# Side-chain replacements in a minibinder against an M67 family metallopeptidase

The starting design was a 94-residue helical minibinder that lay with its first helix across the target, an M67 family metallopeptidase from Cytobacillus (the sequence may represent one domain). All structures and outcomes here were computational predictions, untested by experiment.

Target sequence: MNEIIKHCREDLPYEACGLLSGQHGRNEMMWKIRSTEKSPTSFAMDMKQVSAALSGMKKLSQTMTGMYHSHPSAPPLPSRDDIMNFHYPAAAYFIISFANRKTSVKCFKIIDHKAFQVKFEVIR

Starting design: HYPEDLKQDKALLNDIENEKFMLYLRLGIIKRKAQRGEISKEEGIKRAKKEYEKAKKELKKIGSKLALGESKKEYRKILQKAKDFFKRIVREIQ

Predicted structure:
């Protein structure tokens, strides 16, 4: 979790994004993904880096367990576009918000274009 | 042997899910470009169809390797979801 927040903080004032991988639902590896948009309100994953990350996960015998992106000024809630475009049933979706000069993190499962907030555990 | 087939099918289904995930990301990028006027609506639909057909071919290639009926059922659901999402992207570009 700290590595994810560090990445997102380093990219301020722009939205940052990345993927998570592991085994048995545990997030064990973080894959930083370049956003091809330099924007405080949107992101787009670099598809070359996505492909490389998925290939790297396979080489490590891991699967994708999560995806994250940041909101520099918006609350930690997924947008309609996030809900509609994200569909990976086994993965958790993390939003890191820096709104109101505080760091907050919320985790969601997106099922049939609906977001459900879930609890997550920080595993060290 | 169910255990070996289950393990192999699980890996293949993960490959299938990853292919769909990449398709969704690519189609989202195309849609945003068309909505922003960076490409015409006609060009956006053309690129979306090209990406969908390429992904569909790859999904069917991987799906043909599945051994178990439950795995084939899950693959068919994923294939239908990819088709539905593609149709939605085309509608939203228009």
């Amino acid at each position: 979790m700290n590595e994810i927040i560090k990445h997102c903080r380093e990219d301020l004032p722009y939205e940052a994004c990345g993927l998570l991988s592991g085994q048995h639902g545990r997030n064990e590896m973080m894959w930083k993904i370049r956003s091809t948009e330099k924007s405080p309100t949107s992101f787009a994953m670099d598809m070359k880096q996505v492909s490389a990350a998925l290939s790297g996960m396979k080489k490590l015998s891991q699967t994708m367990t999560g995806m994250y992106h940041s909101h520099p000024s918006a609350p930690p809630l997924p947008s309609r576009d996030d809900i509609m475009n994200f569909h990976y049933p086994a993965a958790a979706y993390f939003i890191i918000s820096f709104a109101n000069r505080k760091t907050s993190v919320k985790c969601f499962k997106i099922i049939d274009h609906k977001a459900f907030q879930v609890k997550f555990e920080v595993i060290r | 042997h169910y255990p070996e087939d289950l393990k192999q099918d699980k890996a293949l289904l993960n490959d299938i899910e990853n292919e769909k995930f990449m398709l969704y990301l690519r189609l989202g990028i195309i849609k945003r470009k068309a909505q922003r006027g960076e490409i015409s609506k006609e060009e956006g639909i053309k690129r979306a169809k090209k990406e969908y057909e390429k992904a569909k071919k790859e999904l069917k290639k991987i799906g043909s390797k599945l051994a178990l009926g439950e795995s084939k059922k899950e693959y068919r659901k994923i294939l239908q979801k990819a088709k539905d999402f593609f149709k939605r992207i085309v509608r939203e570009i228009q």

In the middle of that helix, the binder's Phe21 rested against the target's Leu19, Met64, Met67 and Tyr88, while its Met22, Leu25, Arg26 and Ile29 gathered around target Met47. Toward one end, binder Asn14 and Asn18 hydrogen-bonded to target Tyr88, and binder Asp15 paired with target Lys58. Toward the other, binder Arg32 and Arg36 formed salt bridges with target Glu37. The third helix touched the target's Met84 and Asn85.

Each candidate carried binder replacements made in the working design, meaning the best design so far, and was compared with it.

1. F21Y was predicted to weaken binding greatly. The tyrosine still met the target's Met64 and Tyr88 but no longer reached its Leu19 and Met67. A hydroxyl is costly to bury without a partner, which may have kept the ring from settling into this nonpolar patch.

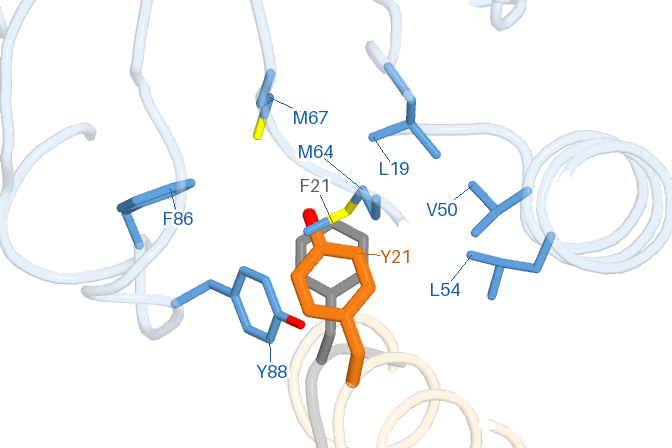
F21Y, with the old side chain in gray, the new one in orange and target residues, including Leu19, Met64, Met67 and Tyr88, in blue. Throughout, dashed lines are the polar contacts of just the one model drawn; the discussion ignores those that don't recur across predictions.

2. E17Y, a turn earlier in the first helix, weakened predicted binding. Glutamate and tyrosine both lay against the target's Tyr88, so the aromatic ring brought no new partner. The contacts did not explain the decline.

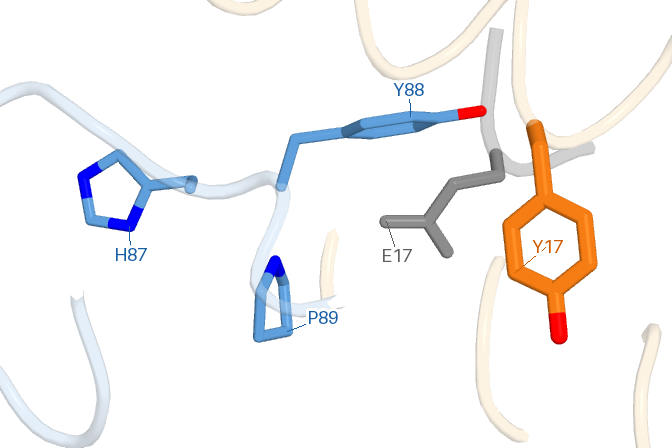
E17Y beside the target's His87, Tyr88 and Pro89.

3. With R26Q, predicted binding was about the same, and the arginine stayed. Glutamine leaned on target Met47 as arginine had, suggesting that this contact did not need a positive charge.

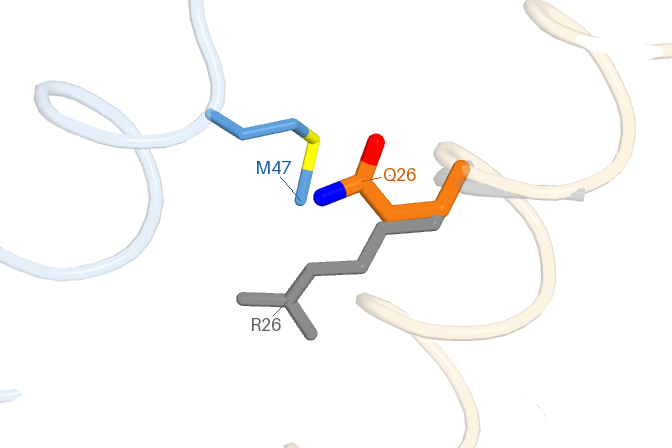
R26Q next to the target's Met47.

4. F21L and L25M together were predicted to weaken binding. Binder Leu21 gave up target Leu19 and Met67 and picked up Leu54, while binder Met25 extended to the target's Met45, Met67 and Tyr88. The binder's Asn18 also lost its hydrogen bond to that tyrosine. Methionine's wider reach apparently did not offset the losses, though this candidate could not separate the two replacements.

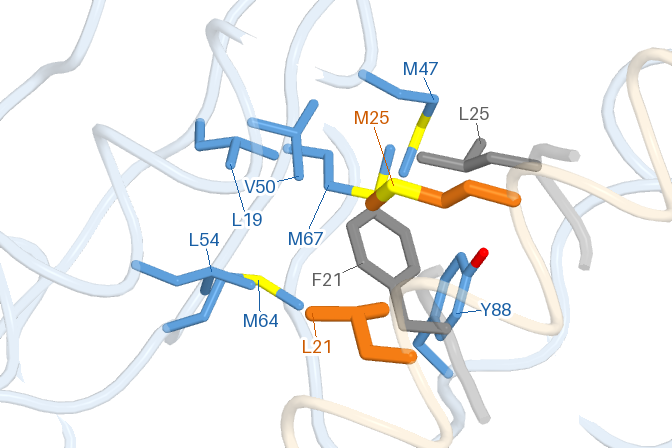
F21L and L25M among target residues including Leu19, Met47, Met67 and Tyr88.

5. The replacement N18S weakened modelled binding. Asparagine had both rested on target Leu54 and hydrogen-bonded to target Tyr88, whereas serine only grazed the leucine. Serine can form hydrogen bonds too, but it was probably too short to make this one.

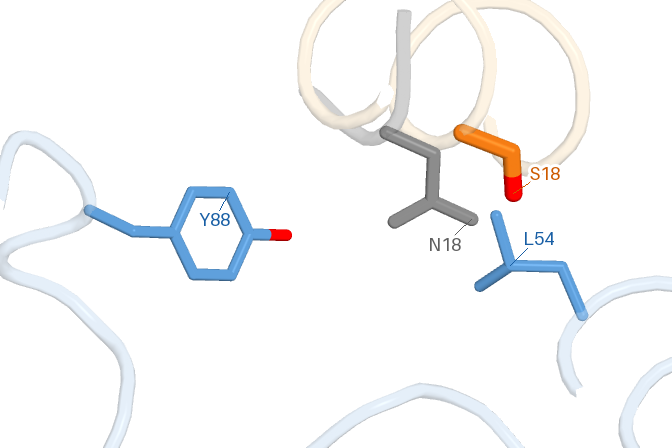
N18S with the target's Leu54 and Tyr88.

6. G28R, farther along the first helix, was predicted to strengthen binding and entered the working design. Glycine had made no lasting contact. Arginine formed a salt bridge with the target's Asp81, hydrogen-bonded to the backbone of its Phe43, and lay along its Asn85 and Phe86. The gain plausibly came from spanning unused space with a long side chain whose charged tip suited both a carboxylate and a backbone carbonyl.

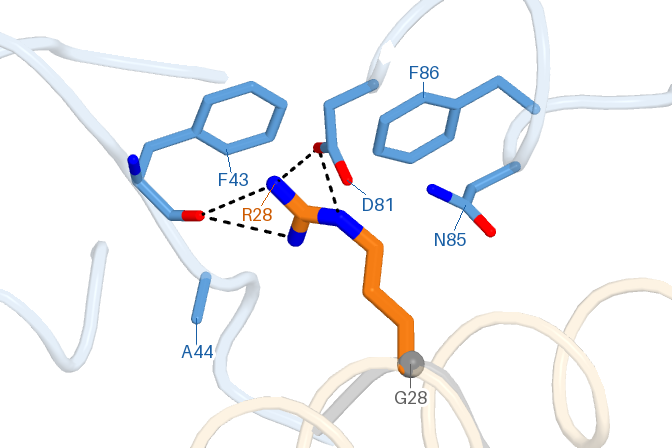
G28R amid the target's Phe43, Ala44, Asp81, Asn85 and Phe86.

7. R36K left predicted binding essentially unchanged and was not kept. Lysine preserved the salt bridge to target Glu37, so either positive side chain seemed adequate at this end of the helix.

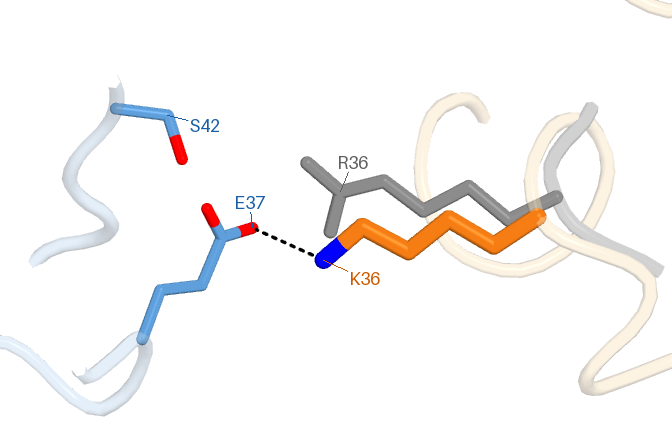
R36K near the target's Glu37 and Ser42.

8. The charge reversal D15K was predicted to weaken binding. The salt bridge to target Lys58 disappeared, and the new lysine found no stable partner. An attraction had probably given way to repulsion between like charges.

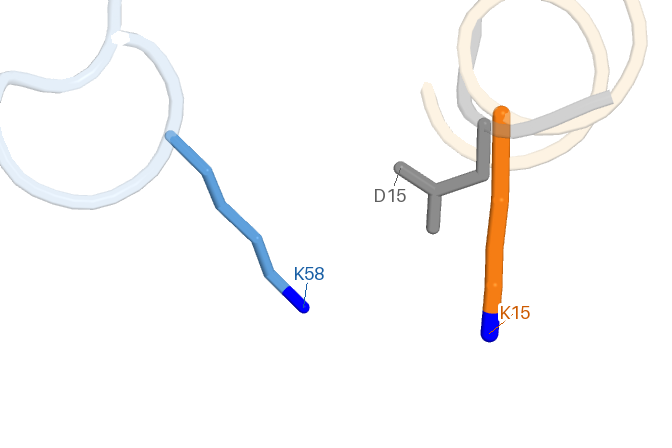
D15K and the target's Lys58.

9. Combining R26F with K31W, both in the first helix, weakened predicted binding sharply. Binder Phe26 stayed against target Met47, and binder Trp31 made no persistent contact where lysine had brushed target Asn85. These small differences did not account for so large a drop, and neither replacement could be singled out.

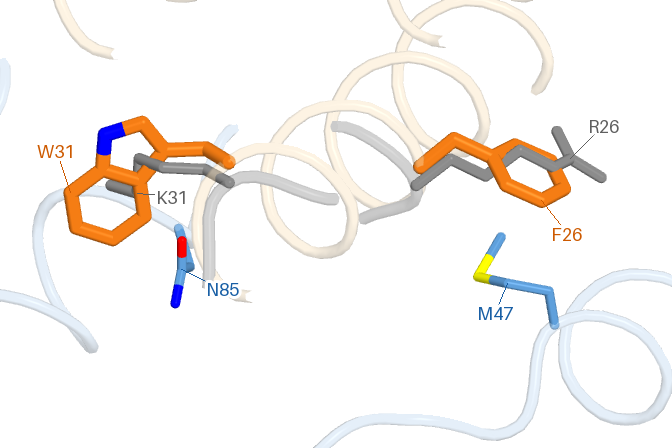
R26F and K31W with the target's Met47 and Asn85.

10. For N18W, the prediction was much weaker binding. The binder could not be placed reliably on the target, so there were no new contacts to interpret. Tryptophan was probably too bulky for the space that asparagine had occupied by the target's Leu54 and Tyr88.

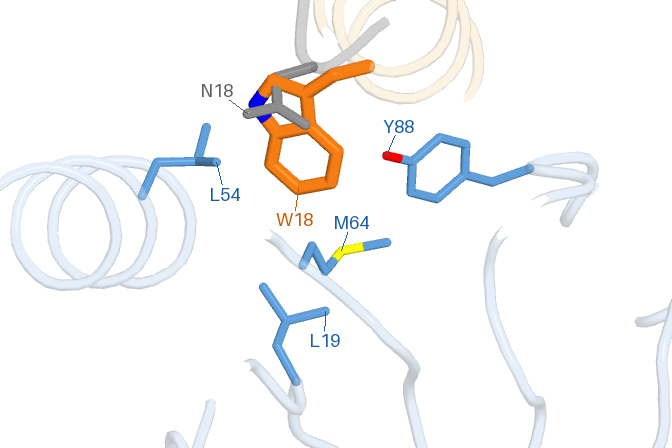
N18W shown with the target's Leu19, Leu54, Met64 and Tyr88.

11. F21L, this time alone, was predicted to weaken binding greatly. Leucine again missed the target's Leu19 and Met67. Its backbone gained a hydrogen bond to target Tyr88, but binder Asn18 and Lys20 lost theirs to target Tyr88 and His87, respectively. Taken with F21Y, this suggested that the patch needed both the reach of an aromatic ring and a nonpolar tip.

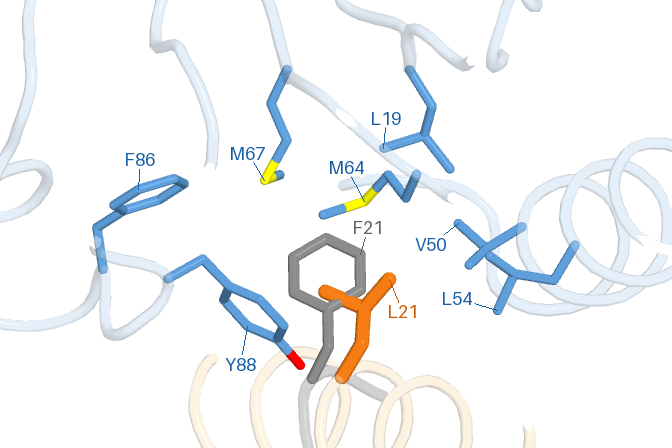
F21L among target residues including Leu19, Leu54, Met67 and Tyr88.

12. A candidate carrying L25N and R26D showed a large loss in predicted binding. Both new residues touched target Met47, but binder Asn25 lacked leucine's contacts with target Val50 and Phe86. Binder Arg28 lost its hydrogen bond to target Phe43, although new salt bridges formed nearby. Reduced packing or a carboxylate beside the nonpolar methionine could have been responsible.

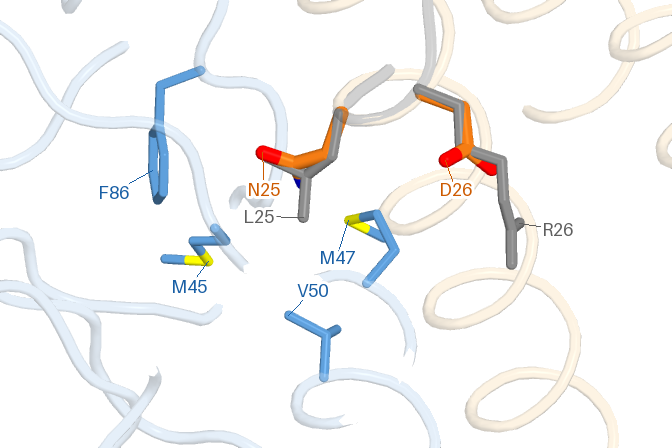
L25N and R26D beside the target's Met45, Met47, Val50 and Phe86.

13. D15W together with N18F was predicted to weaken binding severely. No dependable bound arrangement emerged. The pair removed the side chains that had bonded to the target's Lys58 and Tyr88 and put large rings in their place. The result agreed with the earlier sensitivity of both positions, without showing which mattered more.

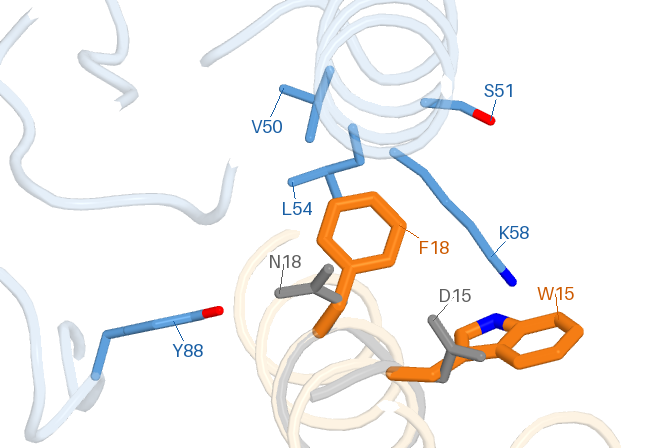
D15W and N18F, laid onto the earlier design's pose, near target residues including Leu54, Lys58 and Tyr88.

14. K65G in the second helix and F85H in the third strengthened predicted binding, and both were carried forward. Binder position 65 had no sustained target contact before or after, and binder His85 rested on target Asn85 as phenylalanine had. A more polar ring might suit that amide, but the contacts did not explain the gain or assign it to either replacement.

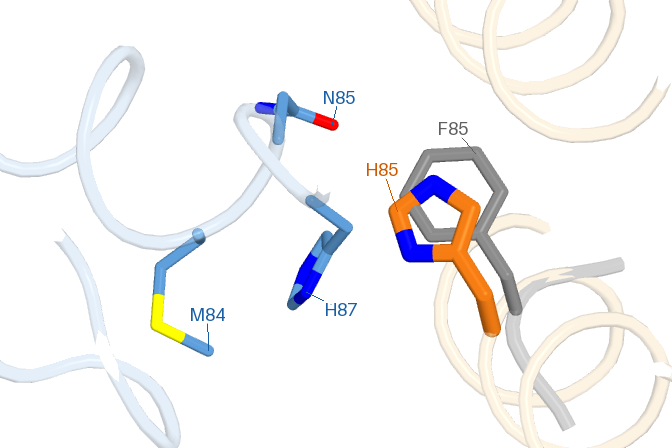
F85H beside the target's Met84, Asn85 and His87.

15. L25M with R26N made little difference to predicted binding, and the working design stood. Both residues kept contact with target Met47. Binder position 25 let go of target Val50 while binder Phe21 picked it up, perhaps balancing the loss.

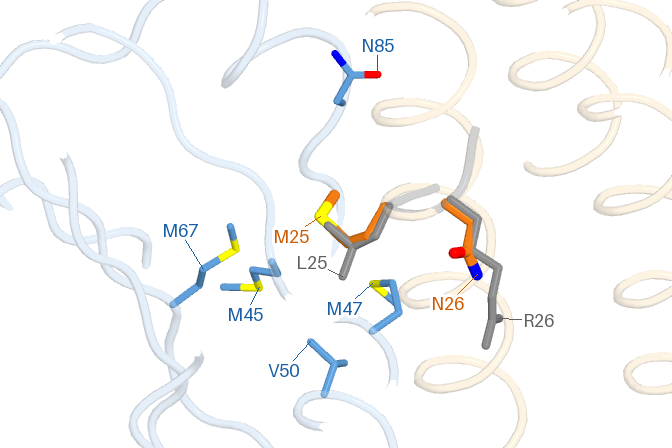
L25M and R26N with target residues including Met47, Val50 and Asn85.

16. Pairing N14H with M22W greatly weakened computed binding, and the binder's position became uncertain. Previously, binder Asn14 had touched target Thr63 and bonded to target Tyr88, while binder Met22 had fitted against the target's Met47, Ser51 and Leu54. A lost hydrogen bond and crowding by the rigid tryptophan were both possible causes.

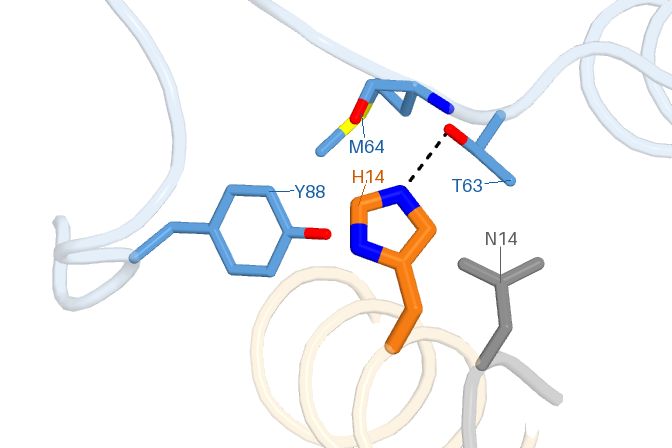
N14H near the target's Thr63, Met64 and Tyr88.

17. D15Y and E17I were together predicted to weaken binding. Binder Ile17 still touched target Tyr88, but binder Tyr15 offered nothing in place of the salt bridge to target Lys58. The hydrogen bonds from the binder's Asn14, Asn18 and Lys20 also vanished, suggesting that the polar contacts along this stretch depended on one another.

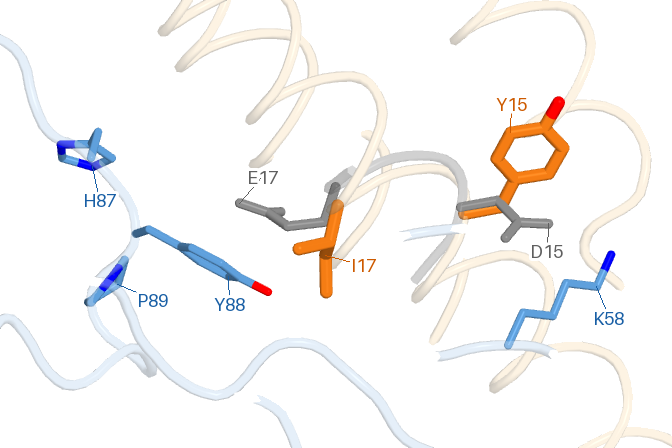
D15Y and E17I with the target's Lys58, His87, Tyr88 and Pro89.

18. L25Q was predicted to strengthen binding and was kept. Glutamine retained the contact with target Met47 and added a hydrogen bond to the backbone of target Asn85. Binder Phe21 took over the contact with target Val50, and binder Tyr24 gained target Asn85 and Phe86, although binder Arg28 lost its bond to target Phe43. Glutamine seemed to combine the necessary length with a polar tip: neither the shorter asparagine nor the nonpolar methionine, each tried in a pair, had made this backbone bond.

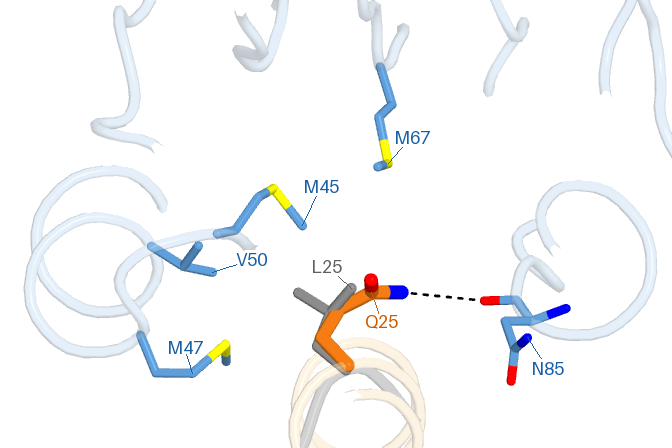
L25Q among the target's Met45, Met47, Val50, Met67 and Asn85.

The best design overall came from candidate 18 and carried G28R, K65G, F85H and L25Q. It was predicted to bind far more strongly than the starting design, and its interface was modelled with confidence.

Final design: HYPEDLKQDKALLNDIENEKFMLYQRLRIIKRKAQRGEISKEEGIKRAKKEYEKAKKELKKIGSGLALGESKKEYRKILQKAKDHFKRIVREIQ

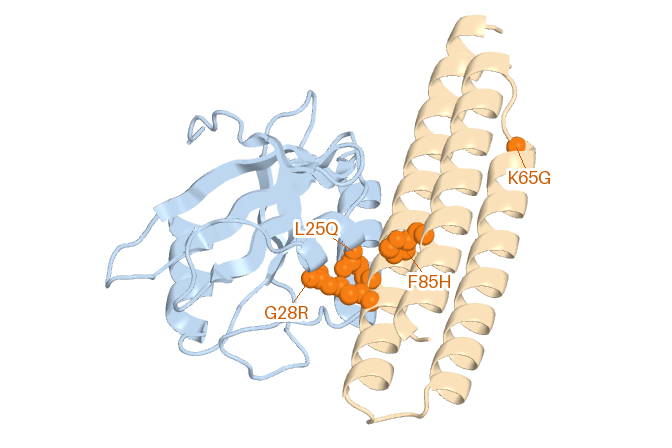
The final complex, with the target in pale blue, the binder in pale orange and the side chains that differ from the start as orange spheres.

Against this target, the predictions favored a helix with a nonpolar center and well-placed polar groups on either side. The center was binder Phe21, facing the target's Leu19, Val50, Met64, Met67, Phe86 and Tyr88, with binder Met22 alongside. On one side, they favored compact asparagines at binder positions 14 and 18 to hydrogen-bond with target Tyr88, and aspartate at 15 to pair with target Lys58. On the other, they favored glutamine at binder position 25 to reach the backbone of target Asn85, and arginine at 28, which in the final design paired with target Asp81 and Asp82. Positive side chains at binder positions 32 and 36 complemented target Glu37. The binder's Gly65 and His85 were supported only as a pair.

The predictions tolerated glutamine at binder position 26 and lysine at 36. They argued against leucine or tyrosine at 21, a shorter or much bulkier residue at 18, loss of the negative charge at 15, and tyrosine at 17. Large aromatic replacements at 22, 26 and 31 also appeared only in candidates with much weaker predicted binding, though none was tested alone.